# Building a minibinder against a Ruminococcus amidoligase

A tyrosine sits where a loop of the target runs into a strand, with the hydrophobic side chains of nearby helices around it. This is our site on an amidoligase family protein from Ruminococcus, and the binder is a 63-residue miniprotein. Every structure and effect described here is predicted by a model, and none has been checked by experiment.

Target sequence: MSSNFDGIKTRKYGIEIEMTGLTRSQAAKAMANVLDGRVEHEGGSYDKYVVTDAKNRKWAVVYDGSINCYNSNGDRASKSYSVEMNSPVLEYEDIPLLQEVVRALRRAGGVTGPRYCAG

Starting binder: MIKDDADYVINFPDDGIEVFWKVKDGKIEILEIYKDGYDDIKNISDKDLDKIKDFLKKMAKLL

A model of the two together, with the target as the first chain:
């Protein structure tokens, strides 16, 4: 029979977005403005930032060594601009909020794909 | 590794599915699919794959 994957509107999901163009601190700050949230810098080997939204859900920003980040010469640039955003578990109704988070990241300098980093 | 080329990962926790994907030239490119932690891209049904692609197209318009 058909899969359990029938309804986009009934599926919980989480998304991870890999980007450059801004630092993890800058990303967390931009997200917190949209989420009306509080930033905590947890640190660790992934230099983790956590933004708690109005529903007490945790959005994370971490270092990801797999992200391509290049300087103006085309060489690999500073790891400071390696940014992975991990959403909490979201529902369909959260899509407008997710869009606003992405727009805030882009306005703060966030870019996806192979790009030159700021600096 | 193909995971290193992904711009996005979407997970469906109730289904145990993770999809590694990107947008290239305005088009969705699925790079890897995991089911319960195992690489399942070759074993996923065409029907389920189509539904995943439809979900990703919706997300890509919003992201």
């Amino acid at each position: 029979m058909s899969s359990n994957f029938d309804g986009i509107k009934t599926r919980k999901y989480g998304i991870e977005i890999e980007m450059t163009g801004l630092t993890r601190s800058q990303a967390a700050k931009a997200m917190a403005n949209v989420l009306d949230g509080r930033v905590e810098h947890e640190g660790g080997s992934y230099d983790k930032y956590v933004v708690t939204d109005a529903k007490n859900r945790k959005w994370a920003v971490v270092y990801d060594g797999s992200i391509n980040c290049y300087n103006s010469n085309g060489d690999r640039a500073s790891k400071s601009y390696s940014v992975e955003m991990n959403s909490p578990v979201l529902e369909y109704e959260d899509i407008p909020l997710l869009q606003e988070v992405v727009r805030a990241l882009r306005r703060a300098g966030g870019v996806t794909g192979p790009r030159y980093c700021a600096g | 590794m193909i995971k290193d080329d992904a711009d996005y990962v979407i997970n469906f926790p109730d289904d145990g599915i993770e999809v590694f994907w990107k947008v290239k030239d305005g088009k969705i490119e699925i790079l890897e699919i995991y089911k319960d932690g195992y690489d399942d891209i070759k074993n996923i049904s065409d029907k389920d794959l189509d539904k995943i692609k439809d979900f990703l197209k919706k997300m890509a318009k919003l992201l």

The binder's first strand pairs with the target's strand from G14 to E18, while its helix lies across the target's F5, I8, Y92 and L98. Each variant is made from the best design so far and compared with it. Its edits carry forward only if it takes that place.

## The paired strand and its neighbors

Q: The binder's P13 rests against the target's K12 and V89, D14 grazes K12, and D15 forms a salt bridge with the target's R11. Do P13T, D14S and D15E weaken the interaction?

A: Yes, the model predicts a weaker one. T13 makes a backbone hydrogen bond with the target's K12 and E15 keeps the salt bridge, but S14 has no lasting contact, and the binder's N11 loses some of its hold on the target's G14. Losing the rigid proline may loosen the loop.

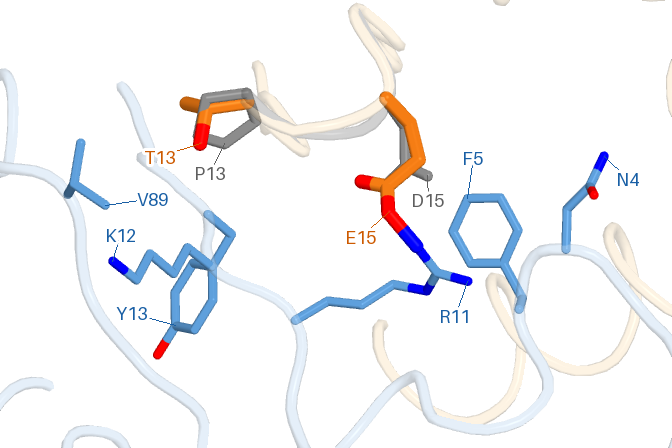
P13T and D15E near the target's R11, K12 and V89, with old side chains gray, new ones orange and target residues blue. Each close-up shows one of several predicted models, with close polar atoms joined by dashes; the text goes by what most predictions agree on, which may be fewer bonds.

Q: The binder's F12 lies against the target's F5 and Y13. Its L63 touches the target's L98 and V102 and hydrogen-bonds to R106 through its backbone. Is the F12Q, L63E variant a stronger or weaker binder?

A: Much weaker, by prediction, and the model cannot place it reliably. Both edits put polar groups against hydrophobic surface, so either could be responsible.

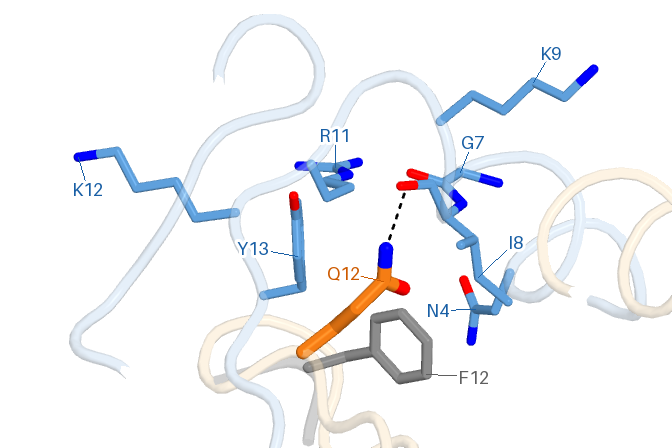
F12Q near the target's I8, R11 and Y13.

Q: The binder's Y8 touches the target's I17, and V9 pairs with its E16. The binder's K51 lies against the target's F5 and forms a salt bridge with D6. Could Y8F, V9L and K51Q boost affinity?

A: No, predicted binding stays level. F8 and L9 keep the old contacts, while Q51 only brushes the target's D6. That salt bridge seems dispensable.

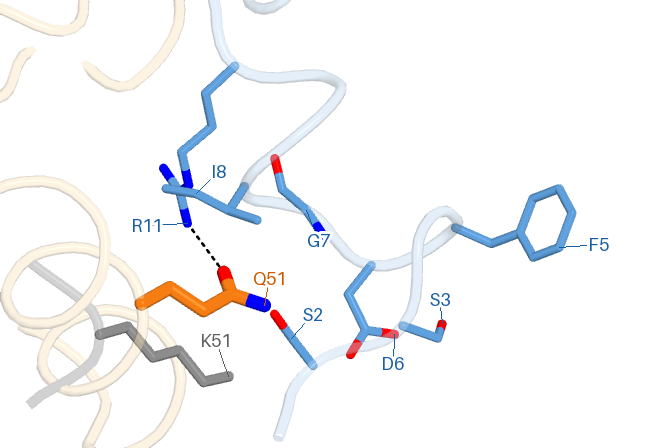
K51Q beside the target's F5 and D6.

Q: The binder's A6 only grazes the target's E18. Does the binder bind better with A6G?

A: No, about the same in the model. The binder's D7 loses hydrogen bonds to the target's E18 and G113, while its D4 gains a salt bridge with the target's R106. The changes may offset each other.

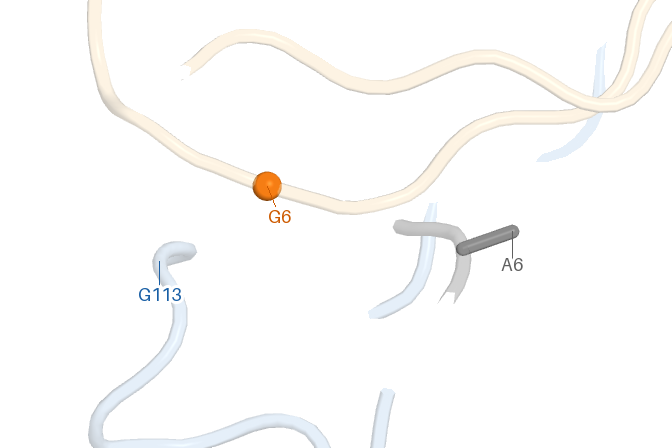
A6G near the target's G113, with the old binder superimposed on the new position.

Q: The binder's M1 has no lasting contact with the target. Does M1D weaken the interaction?

A: No, the predicted interaction tightens, and this becomes the best design so far. D1 makes no lasting contact either. The binder's D48 gains a hydrogen bond to the backbone of the target's F5, but the contacts do not explain how the edit helps.

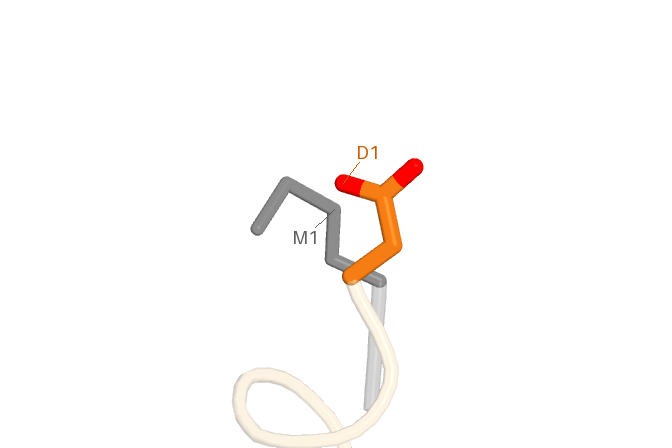
M1D, with no target residue close enough to draw.

## Around the target's N-terminal segment

Q: The binder's A6 grazes the target's E18, and D15 pairs with its R11. The binder's D48 touches the target's N4 and F5, and K51 its F5 and D6. Is the A6N, D15M, D48A, K51W variant stronger or weaker?

A: Weaker, the model says. The binder shifts, and W51 meets the target's G7, I8 and R11. N6 still grazes E18, M15 cannot form a salt bridge, and A48 loses its contacts. The binder's F12 and I17 also leave the target's F5, and these losses may outweigh what tryptophan adds.

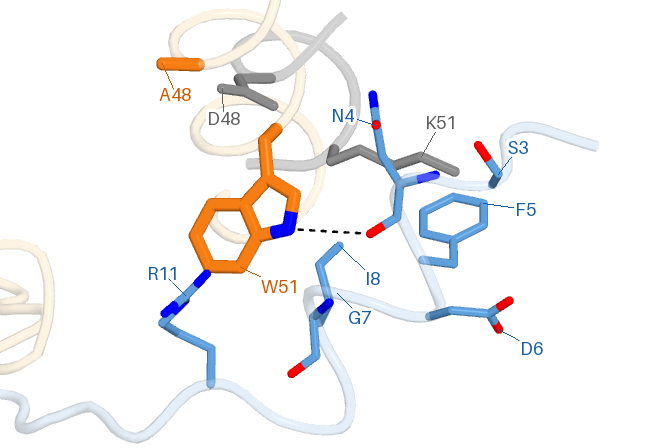
K51W and D48A near the target's N4, F5, I8 and R11.

Q: The binder's D14 just reaches the target's K12, and K61 has no steady partner. Could D14E and K61G boost affinity?

A: No, computed binding stays level. The longer E14 lies along the target's K12 and hydrogen-bonds to its backbone, while G61 remains out of contact. A new hydrogen bond need not bring a gain, perhaps because water serves those groups equally well.

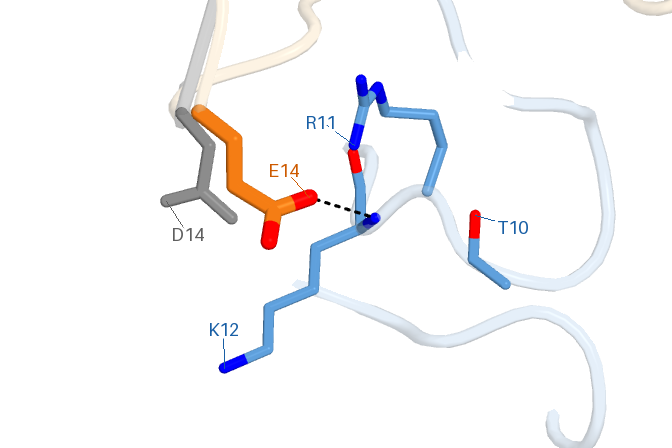
D14E beside the target's R11 and K12.

Q: The binder's D4 brushes the target's S66, F12 touches its F5 and Y13, and M59 its L98. Does the binder bind better with D4K, F12L and M59Q?

A: No, it is predicted to bind worse. K4 has no lasting contact, L12 keeps both aromatic partners, and Q59 meets the target's I15 instead of L98. A polar amide among hydrophobic side chains is a plausible cost, though it is not tested alone.

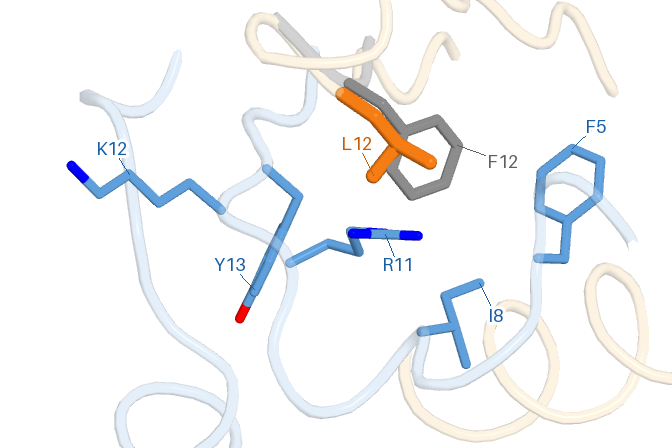
F12L near the target's F5 and Y13.

Q: The binder's V9 pairs with the target's E16, D14 grazes its K12, D40 has no steady partner, and K51 touches the target's F5 and D6. Do V9K, D14E, D40Y and K51F weaken the interaction?

A: No, the modelled interaction tightens, and all four edits carry forward. K9 keeps the backbone pairing and adds a salt bridge with the target's E16. E14 hydrogen-bonds to K12, and Y40 stays out of contact. The binder shifts, with F51 against the target's I8 and R11. Charge pairing and aromatic packing are both plausible contributors.

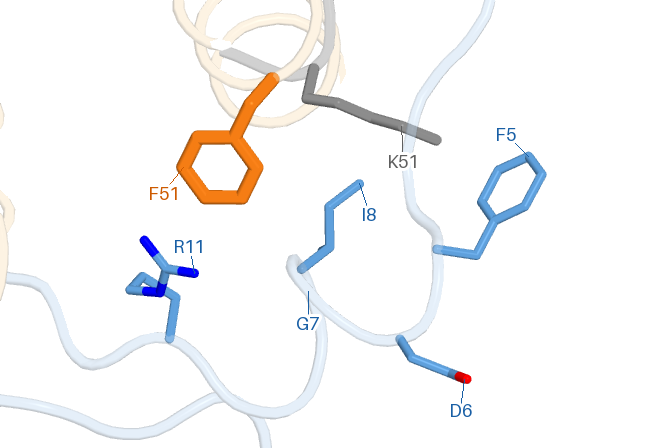
K51F near the target's F5, I8 and R11.

## The strand and the helix face

Q: The binder's K9 has that salt bridge with the target's E16, and I10 rests on the target's Y13. Is the K9Y, I10H variant stronger or weaker?

A: Far weaker, by prediction. Both new residues keep their neighbors, but the salt bridge goes, as does the backbone pairing of the binder's D7 with the target's E18. Earlier designs manage without that bridge, so a polar histidine replacing isoleucine, or tyrosine's bulk, may be the larger problem.

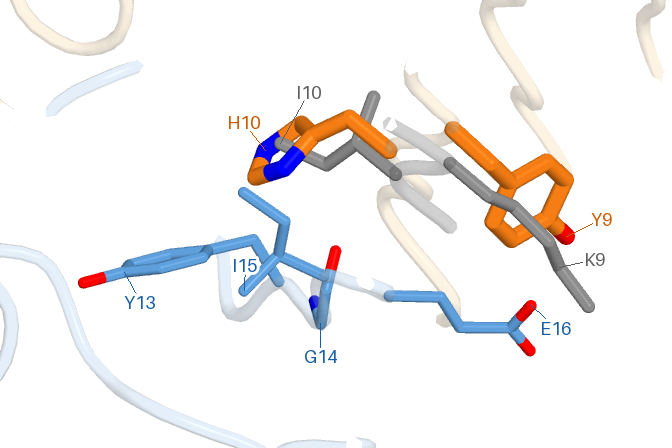
K9Y and I10H along the target's Y13 to E16.

Q: The binder's D54 brushes the target's I8, and K58 lies against its Y92 and I95. Could D54N and K58Y boost affinity?

A: No, binding is expected to stay level. N54 reaches the target's F5, and Y58 keeps the old contacts while hydrogen-bonding to Y92. Lysine's long carbon chain may already cover this patch adequately.

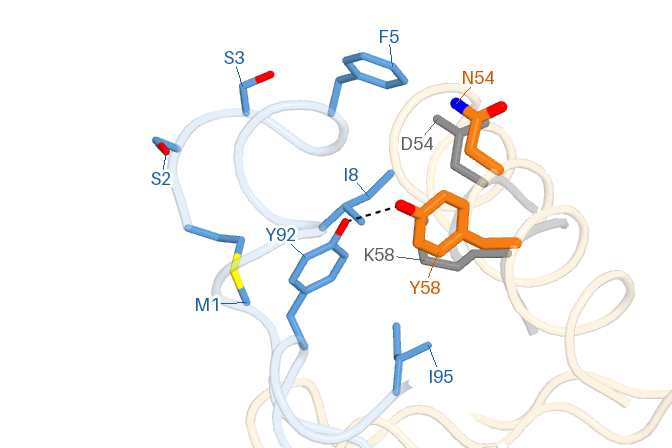
K58Y and D54N near the target's F5, Y92 and I95.

Q: The binder's F12 touches the target's R11 and Y13, P13 its V89, F55 its I8 and Y13, and L63 its I15, V102 and R106. Does the binder bind better with F12R, P13K, F55L and L63R?

A: No, far worse in the model, which finds no dependable arrangement. Two rings leave the target's Y13, and positive charges arrive near its R11, K12 and R106. Lost packing and repulsion could both contribute.

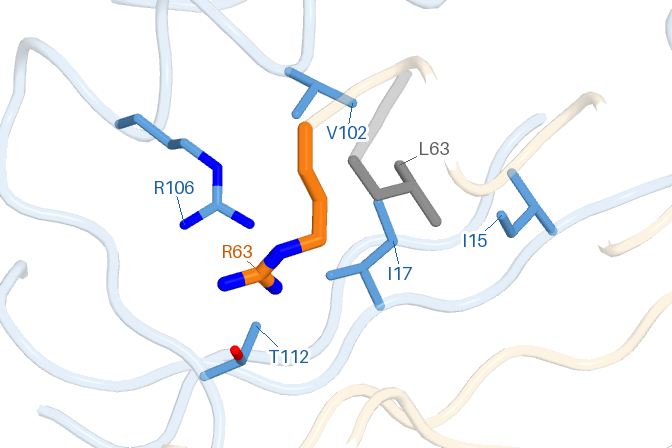
L63R near the target's I15, V102 and R106, with the variant superimposed on the earlier design's position.

Q: The binder's F12 touches the target's R11 and Y13, and F51 its I8 and R11. Do F12L and F51L weaken the interaction?

A: No, the predicted interaction is essentially unaffected. L12 stays on the target's Y13, and L51 meets its G7 and R11. Hydrophobic character seems to matter more here than a ring, which also makes F12L a less likely cause of the earlier loss alongside D4K and M59Q.

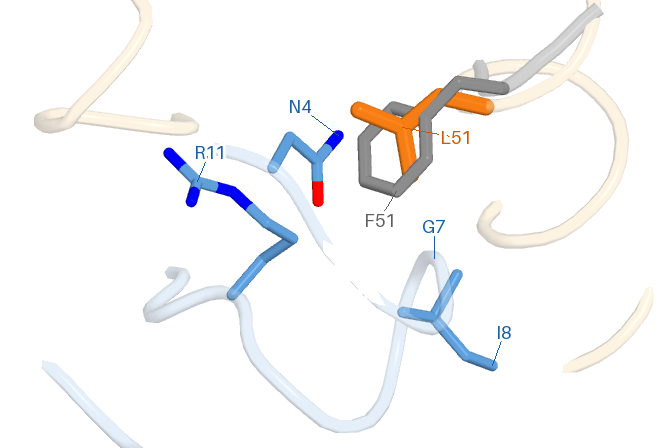
F51L near the target's G7, I8 and R11.

Q: The binder's K3 has no steady partner, E14 hydrogen-bonds to the target's K12, and F51 touches its I8 and R11. Is the K3L, E14Q, F51L variant stronger or weaker?

A: Weaker, as computed. L3 stays out of contact, Q14 keeps the hydrogen bond, and L51 turns to the target's F5. The binder's D7 also unpairs from the target's E18. Since F51L is tolerated alongside F12L, suspicion falls on K3L or on the charge lost beside the target's K12.

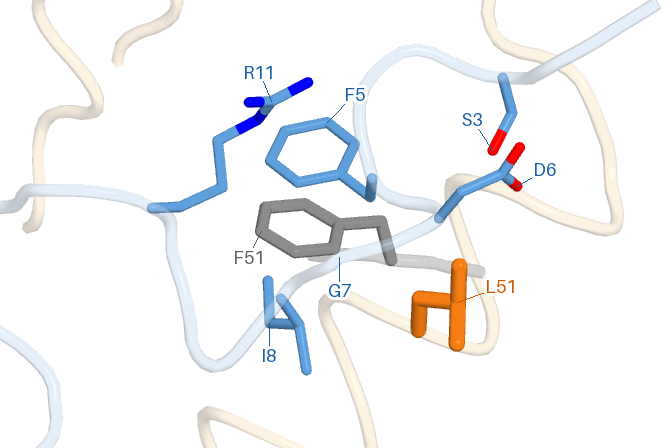
F51L near the target's F5, I8 and R11.

Q: The binder's N11 rests on the target's G14 and pairs with its backbone. Could N11S boost affinity?

A: No, modelled binding stays level. S11 loses the packing but keeps the pairing, which suggests that the backbone does the work here.

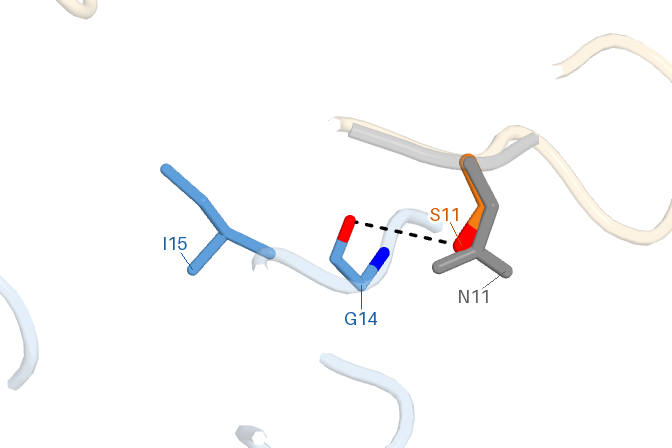
N11S opposite the target's G14 and I15.

Q: The binder's F12 touches the target's R11 and Y13, P13 its V89, and D50 has no steady partner. Does the binder bind better with F12W, P13R and D50E?

A: No, the prediction is worse. W12 keeps only the target's Y13, R13 grazes K12, and E50 remains out of contact. The binder's E14 lets go of the target's K12, so a bulkier ring or the loss of proline may distort the loop.

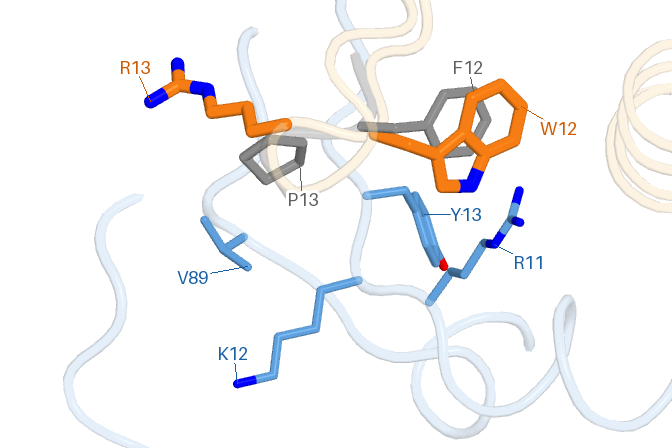
F12W and P13R near the target's R11, K12, Y13 and V89.

## The binder's C-terminus and the strand

Q: The binder's K58 lies against the target's Y92 and I95, while L63 touches its I15 and V102 and hydrogen-bonds to R106. Do K58E and L63N weaken the interaction?

A: No, the predicted interaction tightens, and both edits are kept. E58 hydrogen-bonds to the target's Y92 and, through its backbone, to Q99, while N63 has no lasting contact. The binder shifts, bringing its F12 against the target's F5 and I8, which may explain the gain. L63 appears dispensable, so position 12 becomes the likelier suspect in the variants the model could not place.

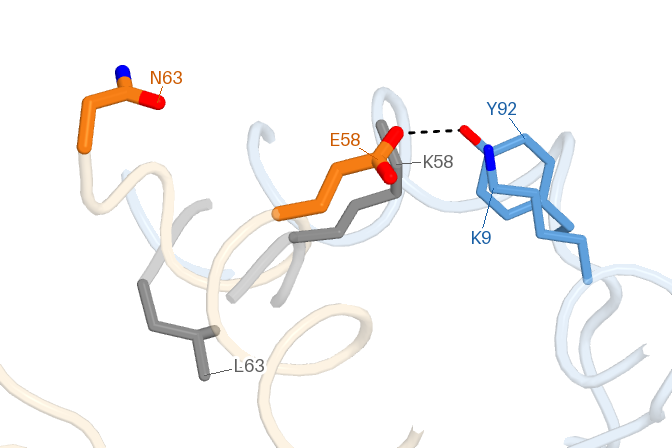
K58E near the target's K9 and Y92, with the old binder superimposed on the new position.

Q: The binder's N11 pairs with the target's G14, A60 has no steady partner, and K61 brushes the target's Q99. Is the N11S, A60M, K61G variant stronger or weaker?

A: Stronger, by prediction, and the edits are kept. S11 keeps the pairing, G61 still brushes Q99, and M60 just reaches the target's R106. The binder's D7 also settles against the target's T112. Earlier variants containing N11S or K61G are level, which hints at A60M, but these light contacts explain little.

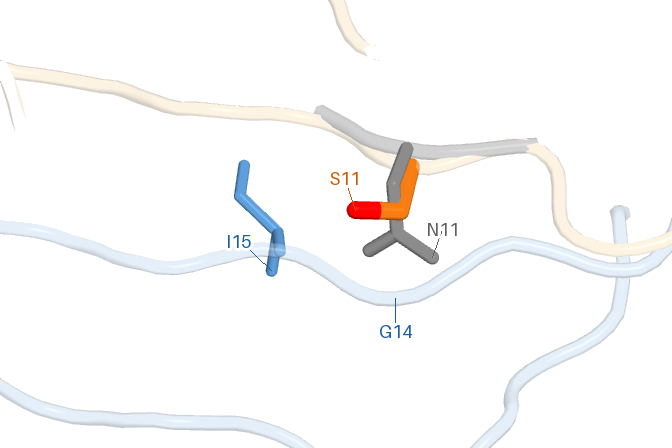
N11S beside the target's G14 and I15.

## The whole interface

The best design overall carries M1D, V9K, N11S, D14E, D40Y, K51F, K58E, A60M, K61G and L63N. It is predicted to bind far better than the starting design, and the model is confident of its interface.

Final binder: DIKDDADYKISFPEDGIEVFWKVKDGKIEILEIYKDGYDYIKNISDKDLDFIKDFLKEMMGLN

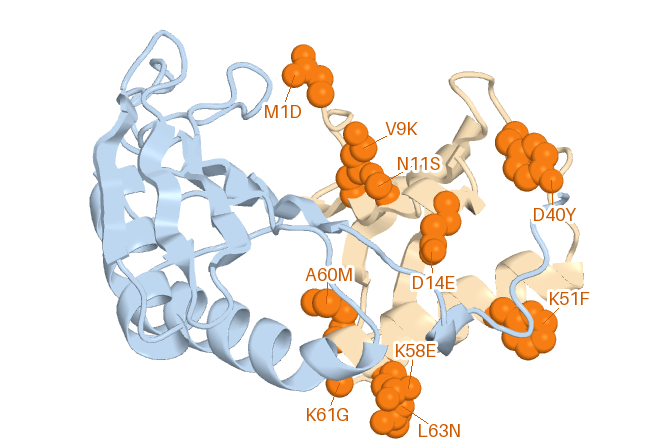
The final complex, with the target pale blue, the binder pale orange and side chains that differ from the start as orange spheres.

What does this target want? The predictions favor a strand whose positions 7, 9 and 11 pair with the target's E18, E16 and G14. Lysine at 9 complements E16, and either serine or asparagine serves at 11.

They also favor hydrophobic cover for the target's F5, I8 and Y13, supplied by the binder's I10, F12, F51, I52 and F55, with M59 reaching the target's Y13 and L98. Leucine is tolerated at 12 and 51. Around this core, the binder's acidic E14 and D15 suit the target's K12 and R11, while its D48 and E58 hydrogen-bond to the target's F5 backbone and Y92.

The predictions argue against polar or charged residues at binder positions 10, 12 and 59, against replacing P13, and against removing the loop's acidic groups. Each of these warnings comes from combined edits, so none is a verdict on one position alone.